Client: Which surface does this minibinder cover on the Death on curing protein from Blastococcus?

The target is: MAGLSVEDLLEVARRTVGPDVRVRDLGLLSAALARMEARALGRDVYPSVEERAAALLHSLATTAPLVQGNRPFAWAATAVYLARRGRPASLTDAQVVDLVTDVLTGRVETVDSIADRLREPA

The starting binder is: ESKKEKIIALAKKVLKKLDDDDDDDDDEEEEAWDKMEAYAKSFSYAELQKLREKFAEEFDDDEDADAGALIFVIIEVKFLQKNPEKLAELFPD

Co-folded model of the target and the binder:
């Protein structure tokens, strides 16, 4: 299986929030995964691993699919995806906090900008 | 102070630095992160998760609890990144 499944996201959620984690809307999880795989005009919209990871982070952070714990969940899911693809981010711990906060607050709004941050060397 | 108390105190220090808009304190924050990672090596993945849950319970504000949980999750995910057997166990595909 390439990429993440809804079941993978639920496992991430259980590990990052707790075994009793409540999903506000399962469709938001499914939509985030579908976004990563988007095709348009005969090509992948997000062709690189980092662009797909950025789309995932953006979707999970901004749509808040869990009742609680969306911030840690959004990063954990993104980092698991990157690790499974053999391309873990090189960000320092502080840079990760800054990135997630910037996405949540709207200081960084685009997949391209998030992907650039994920590619930056520490 | 036990190792548990020390990692919690460092997590609190990192959280306070997140509210500080003085860039000159970046070295202090980076040192706190380095120490947290060092202490984290003394705990299993499951123990770190329990510490995160305990730490998050100290906050009345959901946003503060989420910020605190993120600090621990960053460290926990680095364990998974450095332990591909554990990663494959949790996410076998």
């Amino acid at each position: 299986m390439a990429g993440l499944s809804v079941e993978d996201l639920l496992e991430v959620a259980r590990r990052t929030v707790g075994p009793d984690v409540r999903v506000r809307d399962l469709g938001l999880l499914s939509a985030a995964l579908a976004r990563m795989e988007a095709r348009a005009l005969g090509r992948d919209v997000y062709p690189s691993v980092e662009e797909r990871a950025a789309a995932l982070l953006h979707s999970l952070a901004t749509t808040a699919p869990l009742v609680q714990g969306n911030r840690p969940f959004a990063w954990a899911a993104t980092a698991v995806y990157l690790a499974r693809r053999g391309r873990p981010a090189s960000l320092t711990d502080a840079q990760v906090v800054d990135l997630v906060t910037d996405v949540l607050t709207g200081r960084v709004e685009t997949v391209d900008s998030i992907a650039d941050r994920l590619r930056e060397p520490a | 102070e036990s190792k548990k108390e020390k990692i919690i105190a460092l997590a609190k220090k990192v959280l306070k630095k997140l509210d500080d808009d003085d860039d000159d304190d970046d070295d202090e924050e980076e040192e706190a992160w380095d120490k947290m990672e060092a202490y984290a090596k003394s705990f299993s993945y499951a123990e770190l998760q329990k510490l995160r849950e305990k730490f998050a319970e100290e906050f009345d504000d959901d946003e503060d609890a989420d910020a605190g949980a993120l600090i621990f999750v960053i460290i926990e995910v680095k364990f998974l990144q450095k332990n591909p057997e554990k990663l494959a166990e949790l996410f076998p595909d």

Consultant: A mostly helical face, where target Val12, Pro72, Ala76, Val80 and Val97 lie among charged residues such as Arg15, Arg71, Arg84 and Asp93. All structures and binding effects here are predictions from modelled interfaces, not measurements.

Client: What happens with L70Y and V73L, in the binder's fourth helix?

Consultant: The pair is predicted to weaken binding greatly. Leu70 originally touches target Arg71, Trp75, Val97 and Val100, while Val73 meets target Thr16, Pro72 and Ala76. The mutant cannot be placed reliably, so crowding by the larger side chains is only a guess.

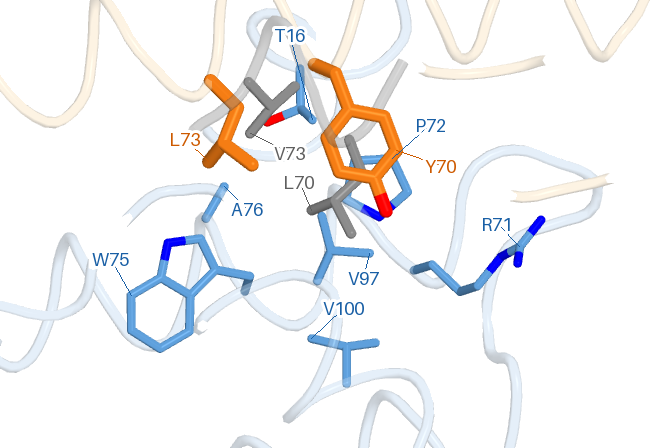
L70Y and V73L near target Thr16, Pro72, Trp75 and Val97, with old side chains gray, new ones orange and target residues blue. These views use one predicted model apiece and draw its polar contacts as dashes; only those that persist from model to model count as bonds in the text.

Client: And W33F in helix two, with L87V in helix five?

Consultant: Predicted binding weakens sharply. Phe33 keeps tryptophan's contacts with target Asp93, Ala94 and Val97, but Val87 loses leucine's hold on target Ala83 and Arg84. Binder Asp26 and Glu29 also approach target Asp98, which may add repulsion.

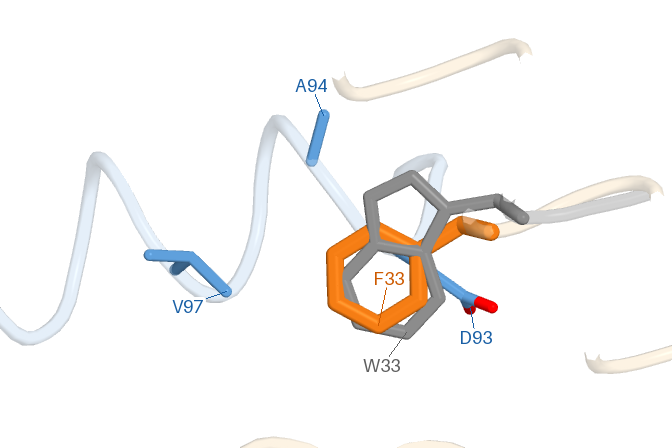
W33F beside target Asp93, Ala94 and Val97.

Client: What about E37R in helix two, with F91I in the tail loop?

Consultant: This mutant is predicted to weaken binding. Arg37 turns a like-charge pairing with target Asp93 into a salt bridge. However, Ile91 gives up the ring's contacts with target Asp8, Glu11 and Val12, touching just Val80 and Arg84. That loss may outweigh the charge match.

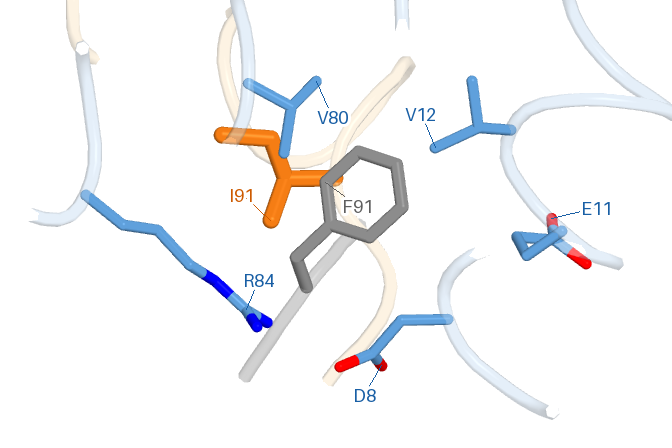
F91I with target Asp8, Glu11, Val12, Val80 and Arg84.

Client: How do V77I and K78R fare in helix four?

Consultant: They are predicted to strengthen binding, and the mutant becomes the running best. Ile77 brings more hydrocarbon to the same target residues, Ala76 and Ala79. Arg78 keeps lysine's salt bridge to target Asp93, lies against that residue and hydrogen-bonds to the backbone of target Leu91. Either edit could be responsible.

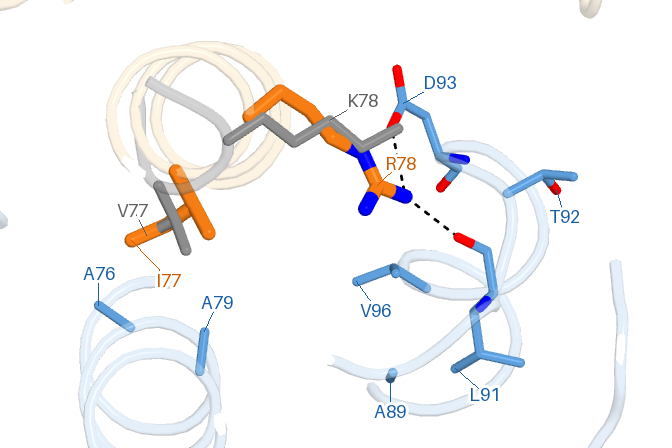
V77I and K78R near target Ala76, Ala79, Leu91 and Asp93.

Client: Suppose that design takes E29W in helix two and D62S in helix four?

Consultant: Expect much weaker binding. Trp29 settles against target Ala94 and Val97, where glutamate only grazed Ala94. But Ser62 loses aspartate's hydrogen bond to target Gln68, and binder Leu70 leaves target Val97, perhaps displaced by the new ring.

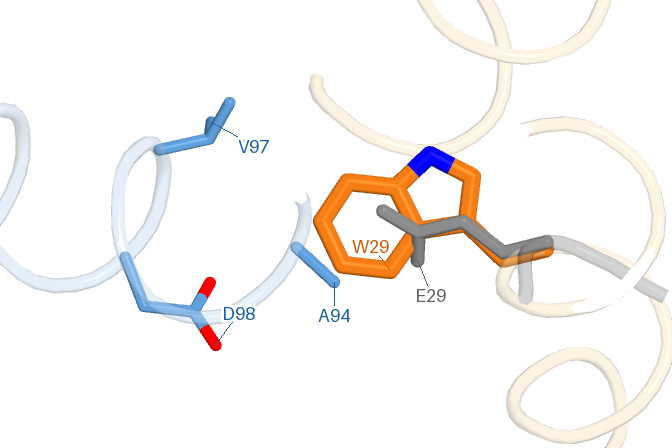
E29W near target Ala94, Val97 and Asp98.

Client: And D24I in a loop, with S42A in helix two?

Consultant: Together they are predicted to strengthen binding, giving a new running best. Neither position steadily touches the target before or after, so the contacts offer no direct explanation. Elsewhere, binder Asp66 trades its packing against target Gly69 and Pro72 for a salt bridge to Arg71.

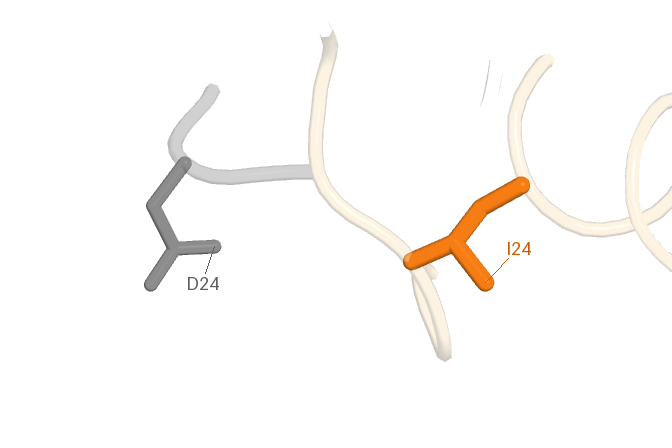
D24I, with the old binder laid onto the new pose and no target residue near enough to draw.

Client: What do E63D and L70E do in helix four?

Consultant: They are predicted to weaken binding substantially. The shorter Asp63 loses glutamate's salt bridge to target Arg71. Glu70 forms its own bridge to that arginine but abandons target Trp75 and Val97. A carboxylate probably suits this greasy spot poorly.

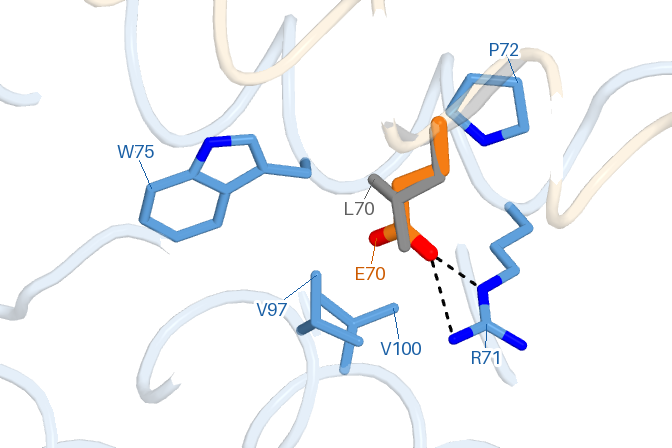
L70E among target Arg71, Pro72, Trp75, Val97 and Val100.

Client: How about V73I and I74Q, in the same helix?

Consultant: Again, binding is predicted to weaken greatly. Ile73 keeps target Thr16 and Pro72 but loses Ala76. Gln74 stays against target Asp93 and Val96, adding hydrogen bonds to Trp75 and Asp93. Those may not repay the cost of taking a polar group out of water.

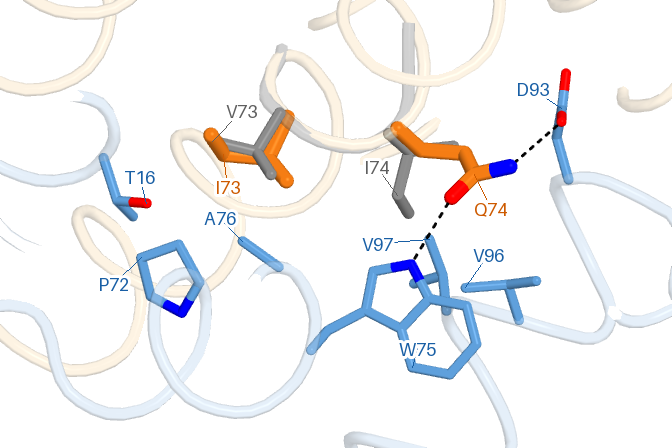
V73I and I74Q with target Thr16, Pro72, Trp75, Ala76, Asp93 and Val96.

Client: And E37I with A69S, in helices two and four?

Consultant: The prediction is far weaker binding. Ile37 removes the negative charge near target Asp93 but hardly reaches it. Ser69 still meets target Pro72, offering a hydroxyl to a nonpolar ring that may prefer alanine. Binder Asp66 also loses its bridge to target Arg71.

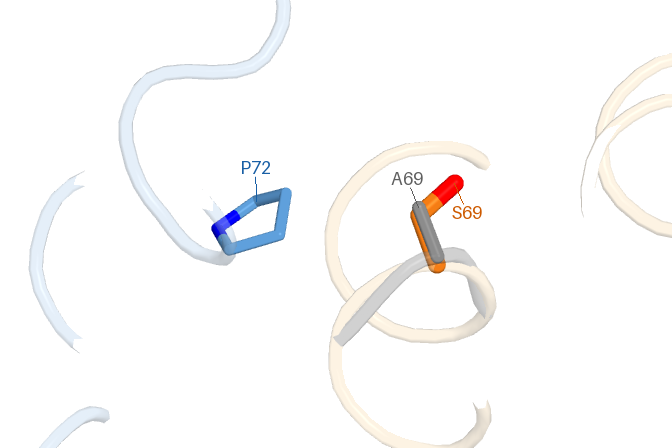
A69S beside target Pro72.

Client: What if E37L comes with F91M?

Consultant: That combination is predicted to weaken binding severely. Leu37 makes no lasting contact with the target. Where Phe91 spans target Glu11, Val12, Arg15 and Val80, methionine retains only Val80. A flexible chain seems a poor substitute for a flat ring.

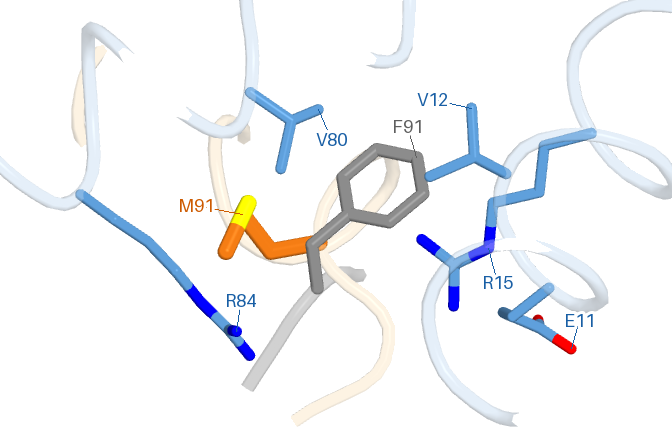
F91M near target Glu11, Val12, Arg15, Val80 and Arg84.

Client: What about D66E in helix four, with F91Y?

Consultant: Predicted binding strengthens, so both edits join the running best. The longer Glu66 exchanges the salt bridge to target Arg71 for hydrogen bonds to the backbone of Gly69, Asn70 and Arg71. Tyr91 preserves phenylalanine's contacts. The backbone bonds are a plausible cause, though neither edit appears alone.

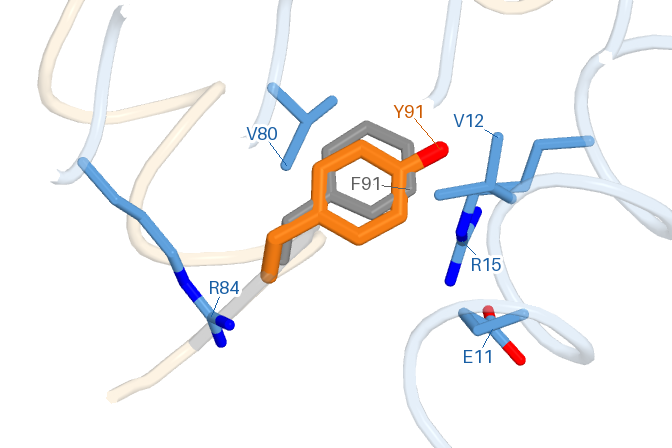
F91Y near target Glu11, Val12, Arg15 and Val80.

Client: How does L87V do alongside P92L in the tail?

Consultant: The two are predicted to weaken binding considerably. Leu87 by now only brushes target Ala83, and valine makes no steady contact. Leu92 loses proline's backbone hydrogen bond to target Arg84, and the binder's own Asp93 loses its salt bridge there. Proline's rigidity may hold the tail in place.

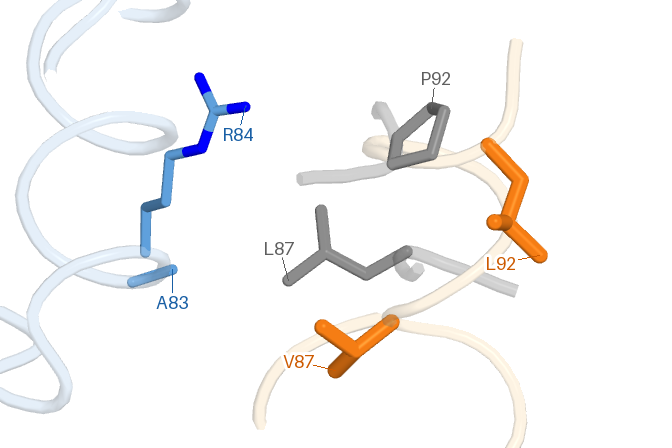
P92L and L87V near target Ala83 and Arg84.

Client: And W33F with Y91L?

Consultant: A large weakening of binding is predicted. Phe33 keeps tryptophan's partners, but binder Asp26 and Glu29 again approach target Asp98. Leu91 retains target Val12 and Val80 while swapping Glu11 and Arg15 for Asp8 and Arg84. Both edits shrink a side chain, and either could be costly.

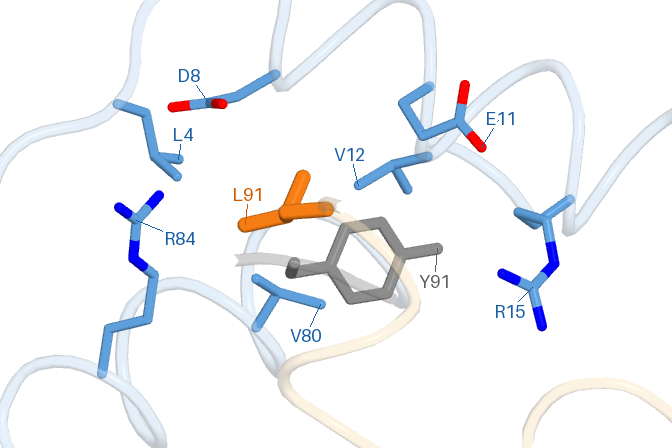
Y91L with target Asp8, Glu11, Val12, Arg15, Val80 and Arg84.

Client: What comes of E37N with A67N, in helices two and four?

Consultant: Predicted binding stays about level, and the running best stands. Asn37 replaces the like-charge pairing with a hydrogen bond to target Asp93. Asn67 bonds to target Arg71, which alanine only skimmed. Binder Glu66 loses its bond to the backbone of target Asn70, possibly offsetting those gains.

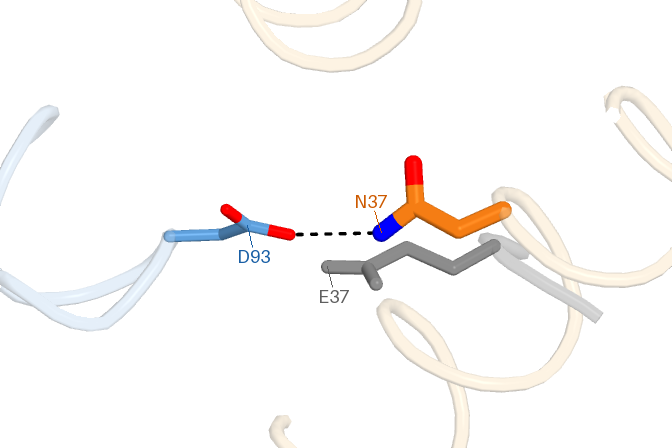
E37N beside target Asp93.

Client: And Y91L with D26L, in helix two?

Consultant: This is predicted to weaken binding markedly. Binder position 26 has no steady target contact as either residue. Leu91 keeps only target Val80 from tyrosine's patch, and binder Asp93 loses its bridge to target Arg84. The missing ring is the likelier cause.

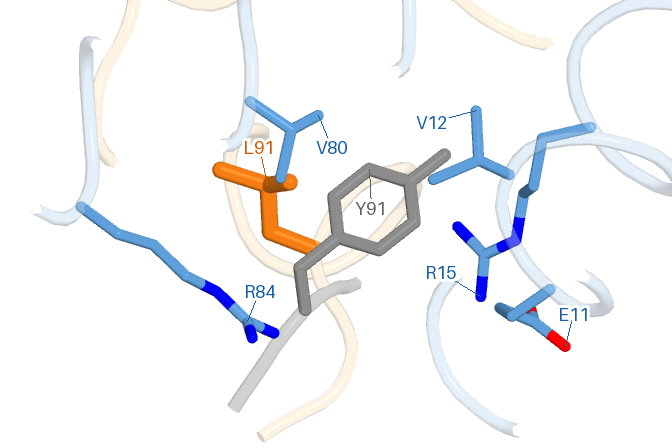
Y91L near target Glu11, Val12, Arg15, Val80 and Arg84.

Client: What about E66Y with L90Q, in helices four and five?

Consultant: Binding is predicted to become much weaker. Tyrosine removes the carboxylate that bonded to the target backbone from Gly69 to Arg71, and glutamine replaces a leucine resting on target Arg15. No trustworthy pose emerges, so the new contacts are unknown.

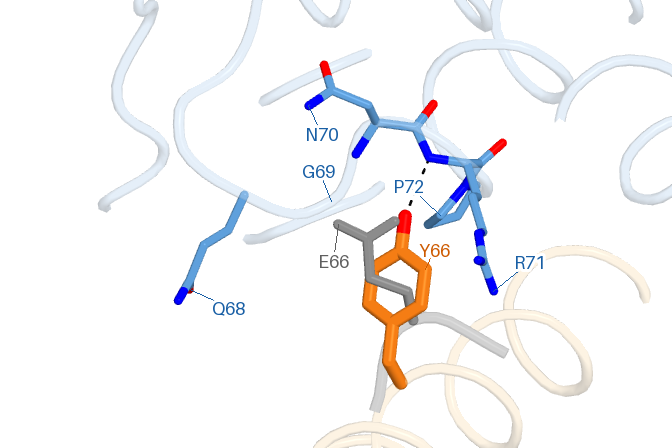
E66Y near target Gln68, Gly69, Asn70, Arg71 and Pro72.

Client: Which design is best overall?

Consultant: The one carrying D24I, S42A, D66E, V77I, K78R and F91Y. It has a confidently modelled interface and is predicted to bind far more strongly than the start.

Its sequence is: ESKKEKIIALAKKVLKKLDDDDDIDDDEEEEAWDKMEAYAKAFSYAELQKLREKFAEEFDDDEDAEAGALIFVIIEIRFLQKNPEKLAELYPD

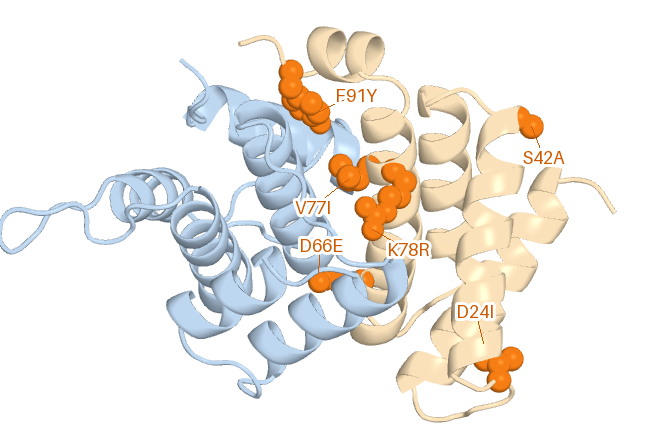
The final complex, with the target pale blue, the binder pale orange and side chains that differ from the start as orange spheres.

Client: So what does this target want from a binder?

Consultant: The predictions favor a nonpolar core along binder helix four: Ala69, Leu70, Val73, Ile74 and Ile77, covering target Pro72, Ala76, Ala79, Val96, Val97 and Val100. Beside it, they favor binder Trp33 over target Ala94 and Val97, and an aromatic ring at binder position 91 across target Val12, Arg15 and Val80.

Around that core, the favored polar anchors are binder Glu63 to target Arg71, Glu66 to the nearby target backbone, and Arg78 to target Asp93 and Leu91. The binder's Pro92 and Asp93 hold target Arg84.

Because the edits come in pairs, single-position lessons remain inferences. The predictions argue against polar or bulkier residues in the core at 69 to 74, shrinking binder Trp33 or Leu87, and losing the ring at 91. They also disfavor giving up established packing for a new salt bridge or hydrogen bond.